Student: The target is COX assembly mitochondrial protein from Pentapetalae, with this sequence: MDARGCERLHRALIECHRRVPSDLARASACRHLNSALAQCLVSEVCPDESEAVRSLCASGGTDLKRSQCRQAQLDLSVCLASHQRD

The starting design is a 78-residue minibinder: MDIIDLLFKKADEVKDKKTSEKIKEKIRELADSRHNPEIFQEILIDIVTELYEASGGKPLYELFKKAYLYYIKMLLQQ

In silico complex, binder last:
Amino acid sequence: MDARGCERLHRALIECHRRVPSDLARASACRHLNSALAQCLVSEVCPDESEAVRSLCASGGTDLKRSQCRQAQLDLSVCLASHQRD
Amino acid sequence: MDIIDLLFKKADEVKDKKTSEKIKEKIRELADSRHNPEIFQEILIDIVTELYEASGGKPLYELFKKAYLYYIKMLLQQ
Repeated sequence: MDARGCERLHRALIECHRRVPSDLARASACRHLNSALAQCLVSEVCPDESEAVRSLCASGGTDLKRSQCRQAQLDLSVCLASHQRD
Repeated sequence: MDIIDLLFKKADEVKDKKTSEKIKEKIRELADSRHNPEIFQEILIDIVTELYEASGGKPLYELFKKAYLYYIKMLLQQ
């Protein structure tokens, strides 16, 4: 998905936030857009690290898979930090 | 520049003083919620929505992207 796809998800999330009352329902009602946007943004900035997290953290599993999932998450956080130091 | 500082800067650019102060109050709440990613995320989206509306619908995508990636980084480091 290109950068315009993530921007469209951003706009959809804003619209969802406007339509839904701000209380208890909003976080749940807009959650799918929020998750889709989060995935889109990390894939745009750190594609390899994002794919590793998705692949290694997709299912419950062995202790090895949980360890690999955690390492992938840390690798993604390091990549994200490098883009935050502008 | 810290993401909180960027949000205050954008709130200062809002012409309607009452709207600007409302947004700044939410930014202070955002700063106080750094220990709770769920609350942080909800307040962040609310702030960006208010800024979007106050700017006449101008997309603040790059600001939102920076803030949201900061939030995801915090979440992953727990």

How does it sit on the target?

Tutor: It uses its third and fourth helices. From helix 3, Q41 hydrogen-bonds to target N34, I45 rests against target L13 and H17, and D46 and E53 form salt bridges with target R26 and R18, respectively. Along helix 4, Y61 and F64 meet target H10, Y68 and I72 cover target A38, and K73 and L76 lie against the target's last helix.

All structures and outcomes here are computed predictions, with no experimental check. Each candidate is compared with the reference, meaning the best design so far.

Student: What happens with E42D and K73I?

Tutor: Predicted binding is about the same. The binder's E42 only grazes the target, whereas D42 forms a salt bridge with target R26. I73 covers target L80 and A81, as lysine does. Binder L69 and I72 lose some packing, which may offset any gain. The starting design remains the reference.

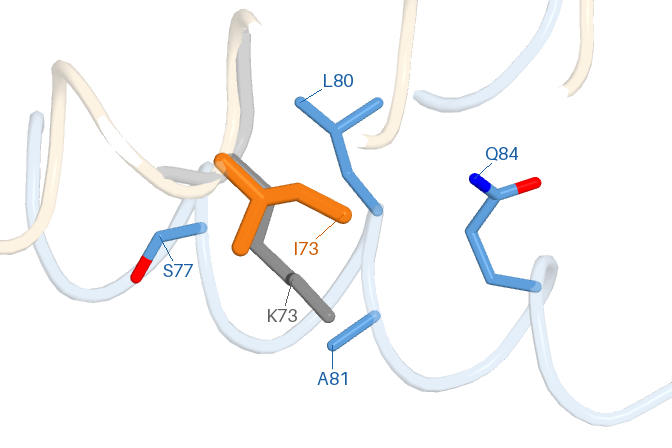
K73I near target S77, L80, A81 and Q84, with the old side chain gray, the new one orange and target residues blue. Throughout, dashed lines are the polar contacts of just the one model drawn; only those that persist from model to model count as bonds in the text.

Student: And K73I paired with V48F?

Tutor: This candidate is predicted to strengthen binding and becomes the reference. Isoleucine plausibly suits the nonpolar target L80 and A81 better than charged lysine. F48, like valine, only brushes target I14, though binder T49 and Y52 gain contact with target R18 and Y61 loses its hydrogen bond to target E44. Neither edit can take sole credit.

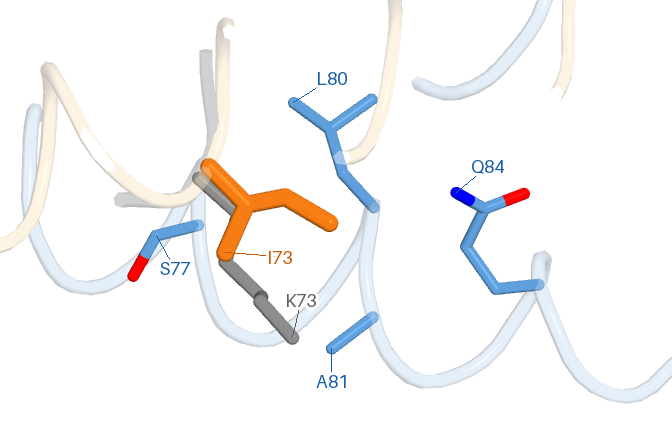
K73I beside target S77, L80, A81 and Q84.

Student: What about I45V with Q77N?

Tutor: Together they are predicted to strengthen binding, and both carry forward. The smaller V45 still sits against target L13 and H17. N77 hydrogen-bonds to target S77, which the longer glutamine hardly reaches, and binder Y71 gains a hydrogen bond to target N34. These polar contacts may explain the gain.

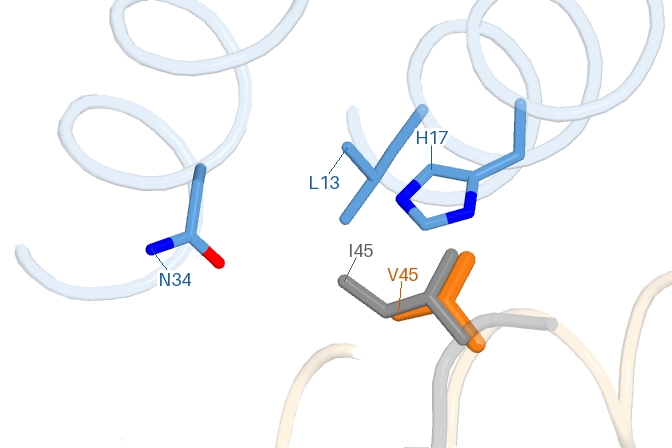
I45V with target L13, H17 and N34.

Student: How does I73T fare?

Tutor: It is predicted to weaken binding, so isoleucine stays. The smaller, more polar threonine gives up close packing against target L80 and A81. Because this edit comes alone, it suggests that the patch needs a substantial stretch of hydrocarbon over it.

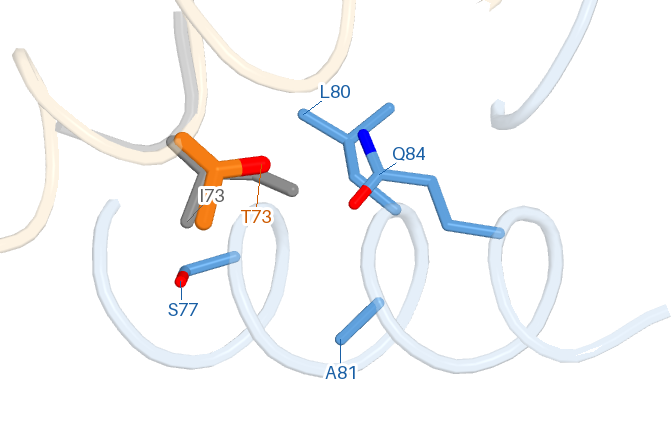
I73T facing target S77, L80, A81 and Q84.

Student: What does F48H do?

Tutor: Binding is predicted to weaken, and F48 is kept. Both rings only skim target I14, so the contacts don't explain it. Perhaps the more hydrophobic phenylalanine better supports the binder's own packing.

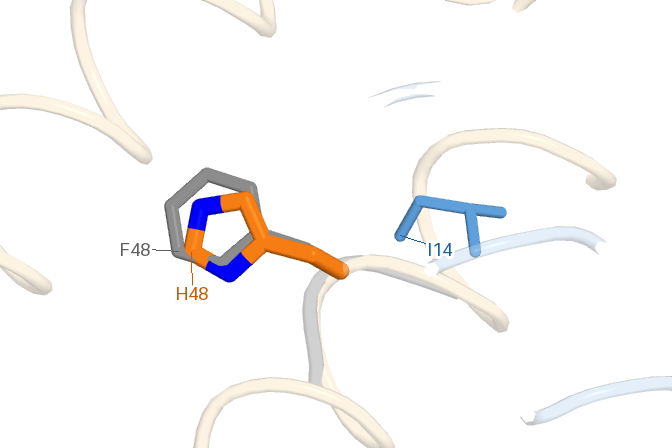
F48H next to target I14.

Student: Suppose the edits are Y52K and Y70N?

Tutor: Predicted binding is essentially unchanged, and the reference stands. The two tyrosines rest on target I14 and Q84, respectively, while their replacements scarcely touch them. Binder E53 also loses its salt bridge to target R18, while V45 gains contact with target I14. The lost contacts may be dispensable or compensated.

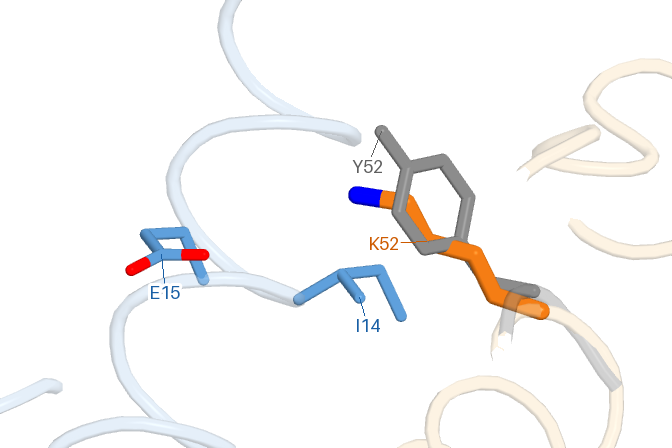
Y52K near target I14 and E15.

Student: What comes of E42S with N77Q?

Tutor: The pair is predicted to weaken binding and is dropped. In the current reference, E42 forms a salt bridge with target R26, which neutral serine cannot make. Q77 touches target S77 but lacks asparagine's hydrogen bond. Binder D46 also ends up near target D23, pairing like charges. Any of these could contribute.

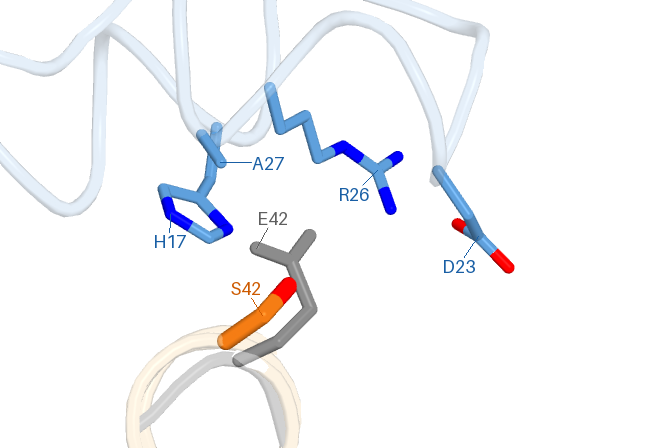
E42S among target H17, D23, R26 and A27.

Student: And E42M together with Y61F?

Tutor: This candidate is predicted to weaken binding, so the reference holds. M42 trades the salt bridge with target R26 for packing against target D23 and A27. F61 keeps tyrosine's contacts with target C6, E7 and H10 and adds target L41. The lost charge pair seems the likelier cause.

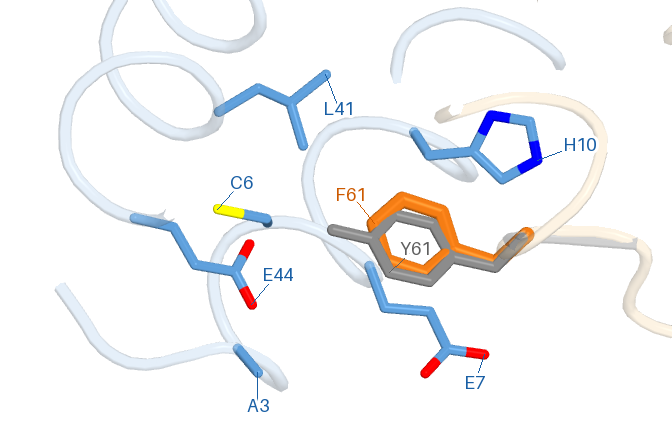
Y61F with target A3, C6, E7, H10, L41 and E44.

Student: What does Y61F do alone?

Tutor: It leaves predicted binding about level and is not adopted. Either ring lies against target C6, E7 and H10, so the hydroxyl appears optional here. That also points to E42M as the liability in the previous candidate.

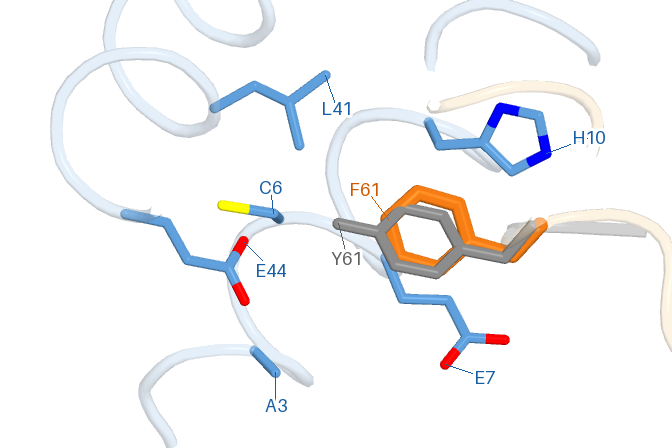
Y61F near target C6, E7 and H10.

Student: How about E42L and Y71R?

Tutor: They are predicted to weaken binding, and neither is kept. L42 leans on target R26 and A27 but has no charge to pair with the arginine. R71 loses tyrosine's hydrogen bond to target N34 and finds no steady partner. Binder D46 again approaches target D23. With both polar links gone, the blame can't be divided.

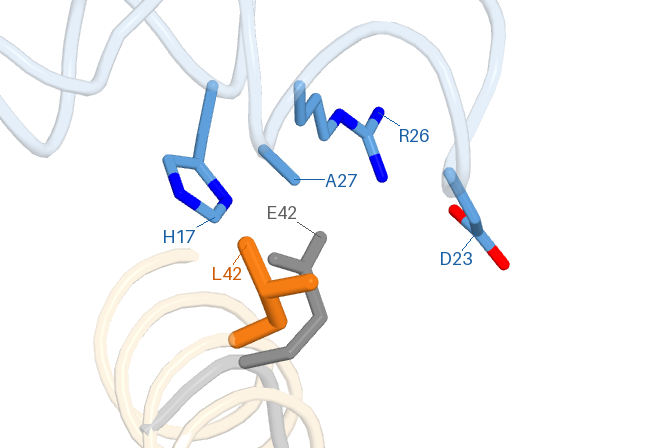
E42L beside target H17, D23, R26 and A27.

Student: What is the effect of Y70I?

Tutor: It is predicted to strengthen binding, giving a new reference. Tyrosine lies against target Q84 while isoleucine only grazes it, so the contacts offer no explanation. An effect on the binder's own helix is possible, but that is conjecture.

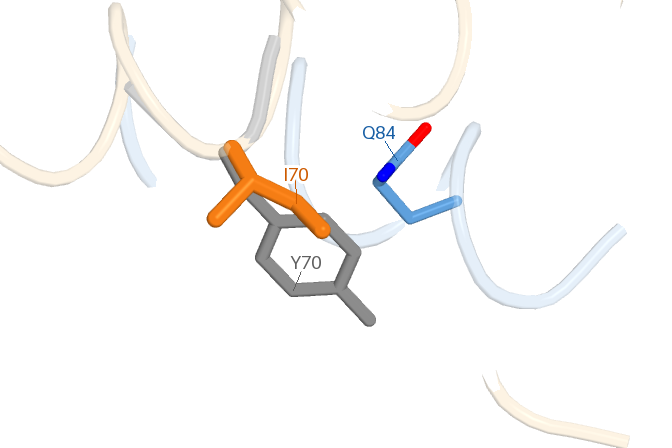
Y70I next to target Q84.

Student: What follows from E53D with F64N?

Tutor: Binding is predicted to weaken, so both are set aside. D53 keeps the salt bridge to target R18 but loses glutamate's packing there. N64 hydrogen-bonds to target H10 yet gives up the ring's contact with target L37, and binder Y68 loses contact with target A38. A new hydrogen bond apparently doesn't repay the lost nonpolar coverage.

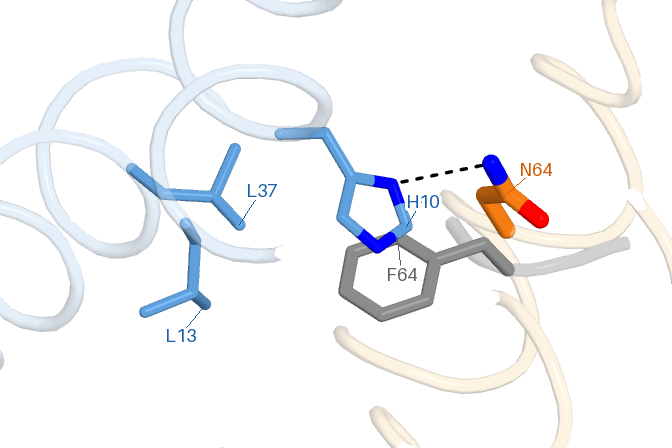
F64N with target H10, L13 and L37.

Student: And F40Y plus T49V?

Tutor: This pair is predicted to strengthen binding, and both edits join the reference. Threonine at 49 rests on target R18, whereas valine spans target I14, H17 and R18. Swapping a hydroxyl for a methyl plausibly suits the carbon-rich parts of those side chains. Neither residue at binder position 40 makes steady target contact, though F40Y could contribute indirectly.

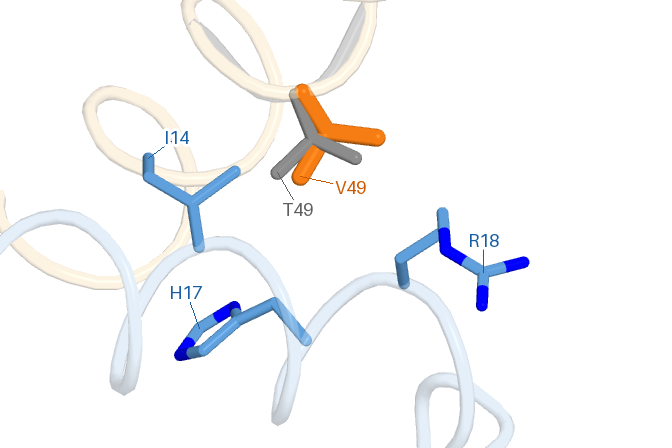
T49V facing target I14, H17 and R18.

Student: What happens with Y71F?

Tutor: It is predicted to weaken binding greatly, so Y71 stays. Phenylalanine still touches target N34 but lacks the hydroxyl that hydrogen-bonds to it. Binder V45, V49 and Y52 also lose contacts, suggesting that this bond helps seat the wider interface. The same substitution is tolerated at binder position 61, so a hydroxyl's value seems to depend on its partner.

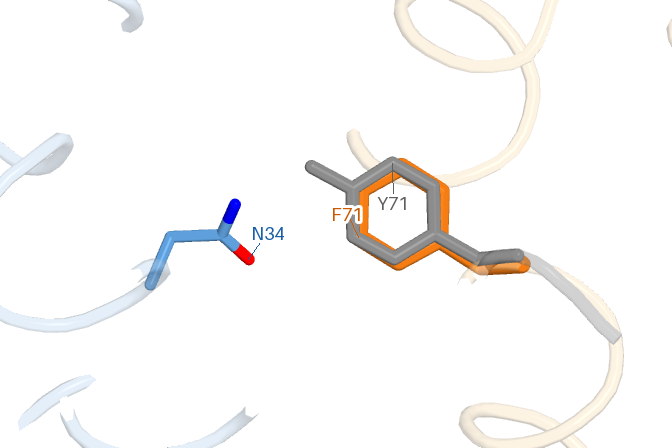
Y71F beside target N34.

Student: How do Q41V and Y61V fare?

Tutor: They are predicted to weaken binding sharply and are discarded. V41 cannot make glutamine's hydrogen bond to target N34, and V61 hardly reaches the surface around target E7 and H10 that the ring covers. Binder Y52 also loses its hold on target H10. Either edit, or both, could be responsible.

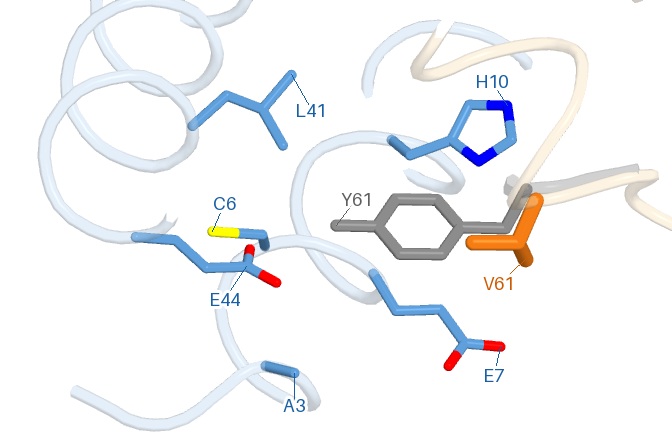
Y61V near target C6, E7, H10 and L41.

Student: What about E42K with F48L?

Tutor: Binding is predicted to weaken by a large margin, leaving the reference in place. K42 replaces the acidic partner of target R26 with a positive charge, and binder D46 again sits near target D23. L48 loses even the ring's faint contact with target I14. Charge reversal is a plausible cause, although F48L may share the blame.

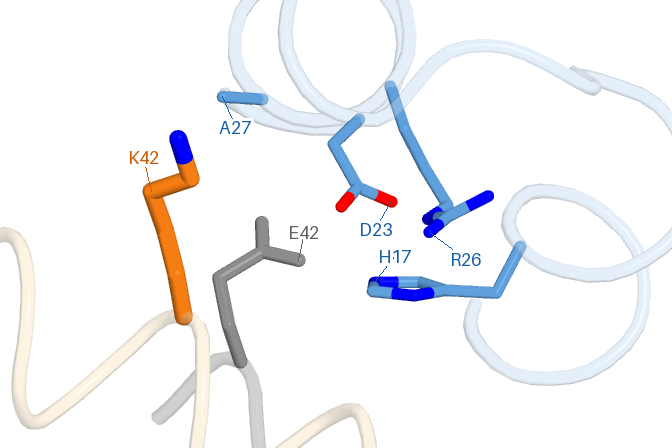
E42K among target H17, D23, R26 and A27.

Student: And E42D with K66S?

Tutor: This candidate is predicted to weaken binding and is not retained. D42 preserves the salt bridge with target R26, and S66 makes a backbone hydrogen bond with target Q84, which lysine only brushes. Those contacts don't explain the decline. It may reflect losses elsewhere, as binder V49 parts from target H17 and Y52 from target H10.

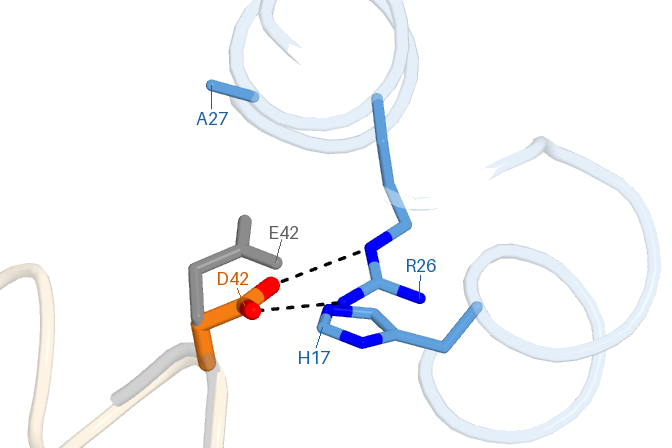
E42D with target H17, R26 and A27.

Student: Which design comes out best overall?

Tutor: The one carrying F40Y, I45V, V48F, T49V, Y70I, K73I and Q77N. It is predicted to bind far more strongly than the start, and its interface is modelled with confidence.

Its sequence is: MDIIDLLFKKADEVKDKKTSEKIKEKIRELADSRHNPEIYQEILVDIFVELYEASGGKPLYELFKKAYLIYIIMLLNQ

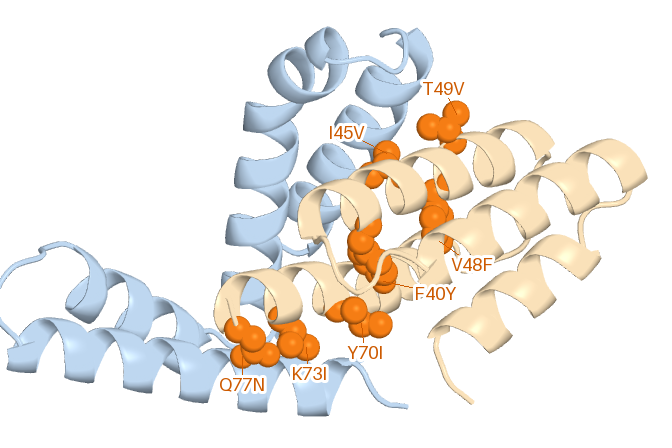
The whole final complex, with the target pale blue, the binder pale orange and side chains that differ from the start as orange spheres.

Student: So what does this target want from a binder?

Tutor: The predictions favor nonpolar coverage from two helices, held by well-placed polar groups. On helix 3, that means valines at 45 and 49 against the surface formed by target L13, I14, H17 and R18. On helix 4, it means aromatic rings at 61 and 64 around target H10, Y68 and I72 over target A38, and isoleucine at 73 on target L80 and A81. Binder F48 and I70 are also favored, for reasons the contacts leave open.

Among polar contacts, the clearest preference is for the binder's Y71 hydroxyl at target N34, which Q41 and Y68 also hydrogen-bond. The favored design sets acidic E42 and D46 against target R26, K65 against target E44, and N77 against target S77.

The predictions argue against removing the Y71 hydroxyl or putting threonine at 73 or histidine at 48. With less certainty, because those edits come in pairs, they also discourage neutral or positive residues at 42, losing the amide at 41, and replacing the rings at 61 and 64 with small side chains.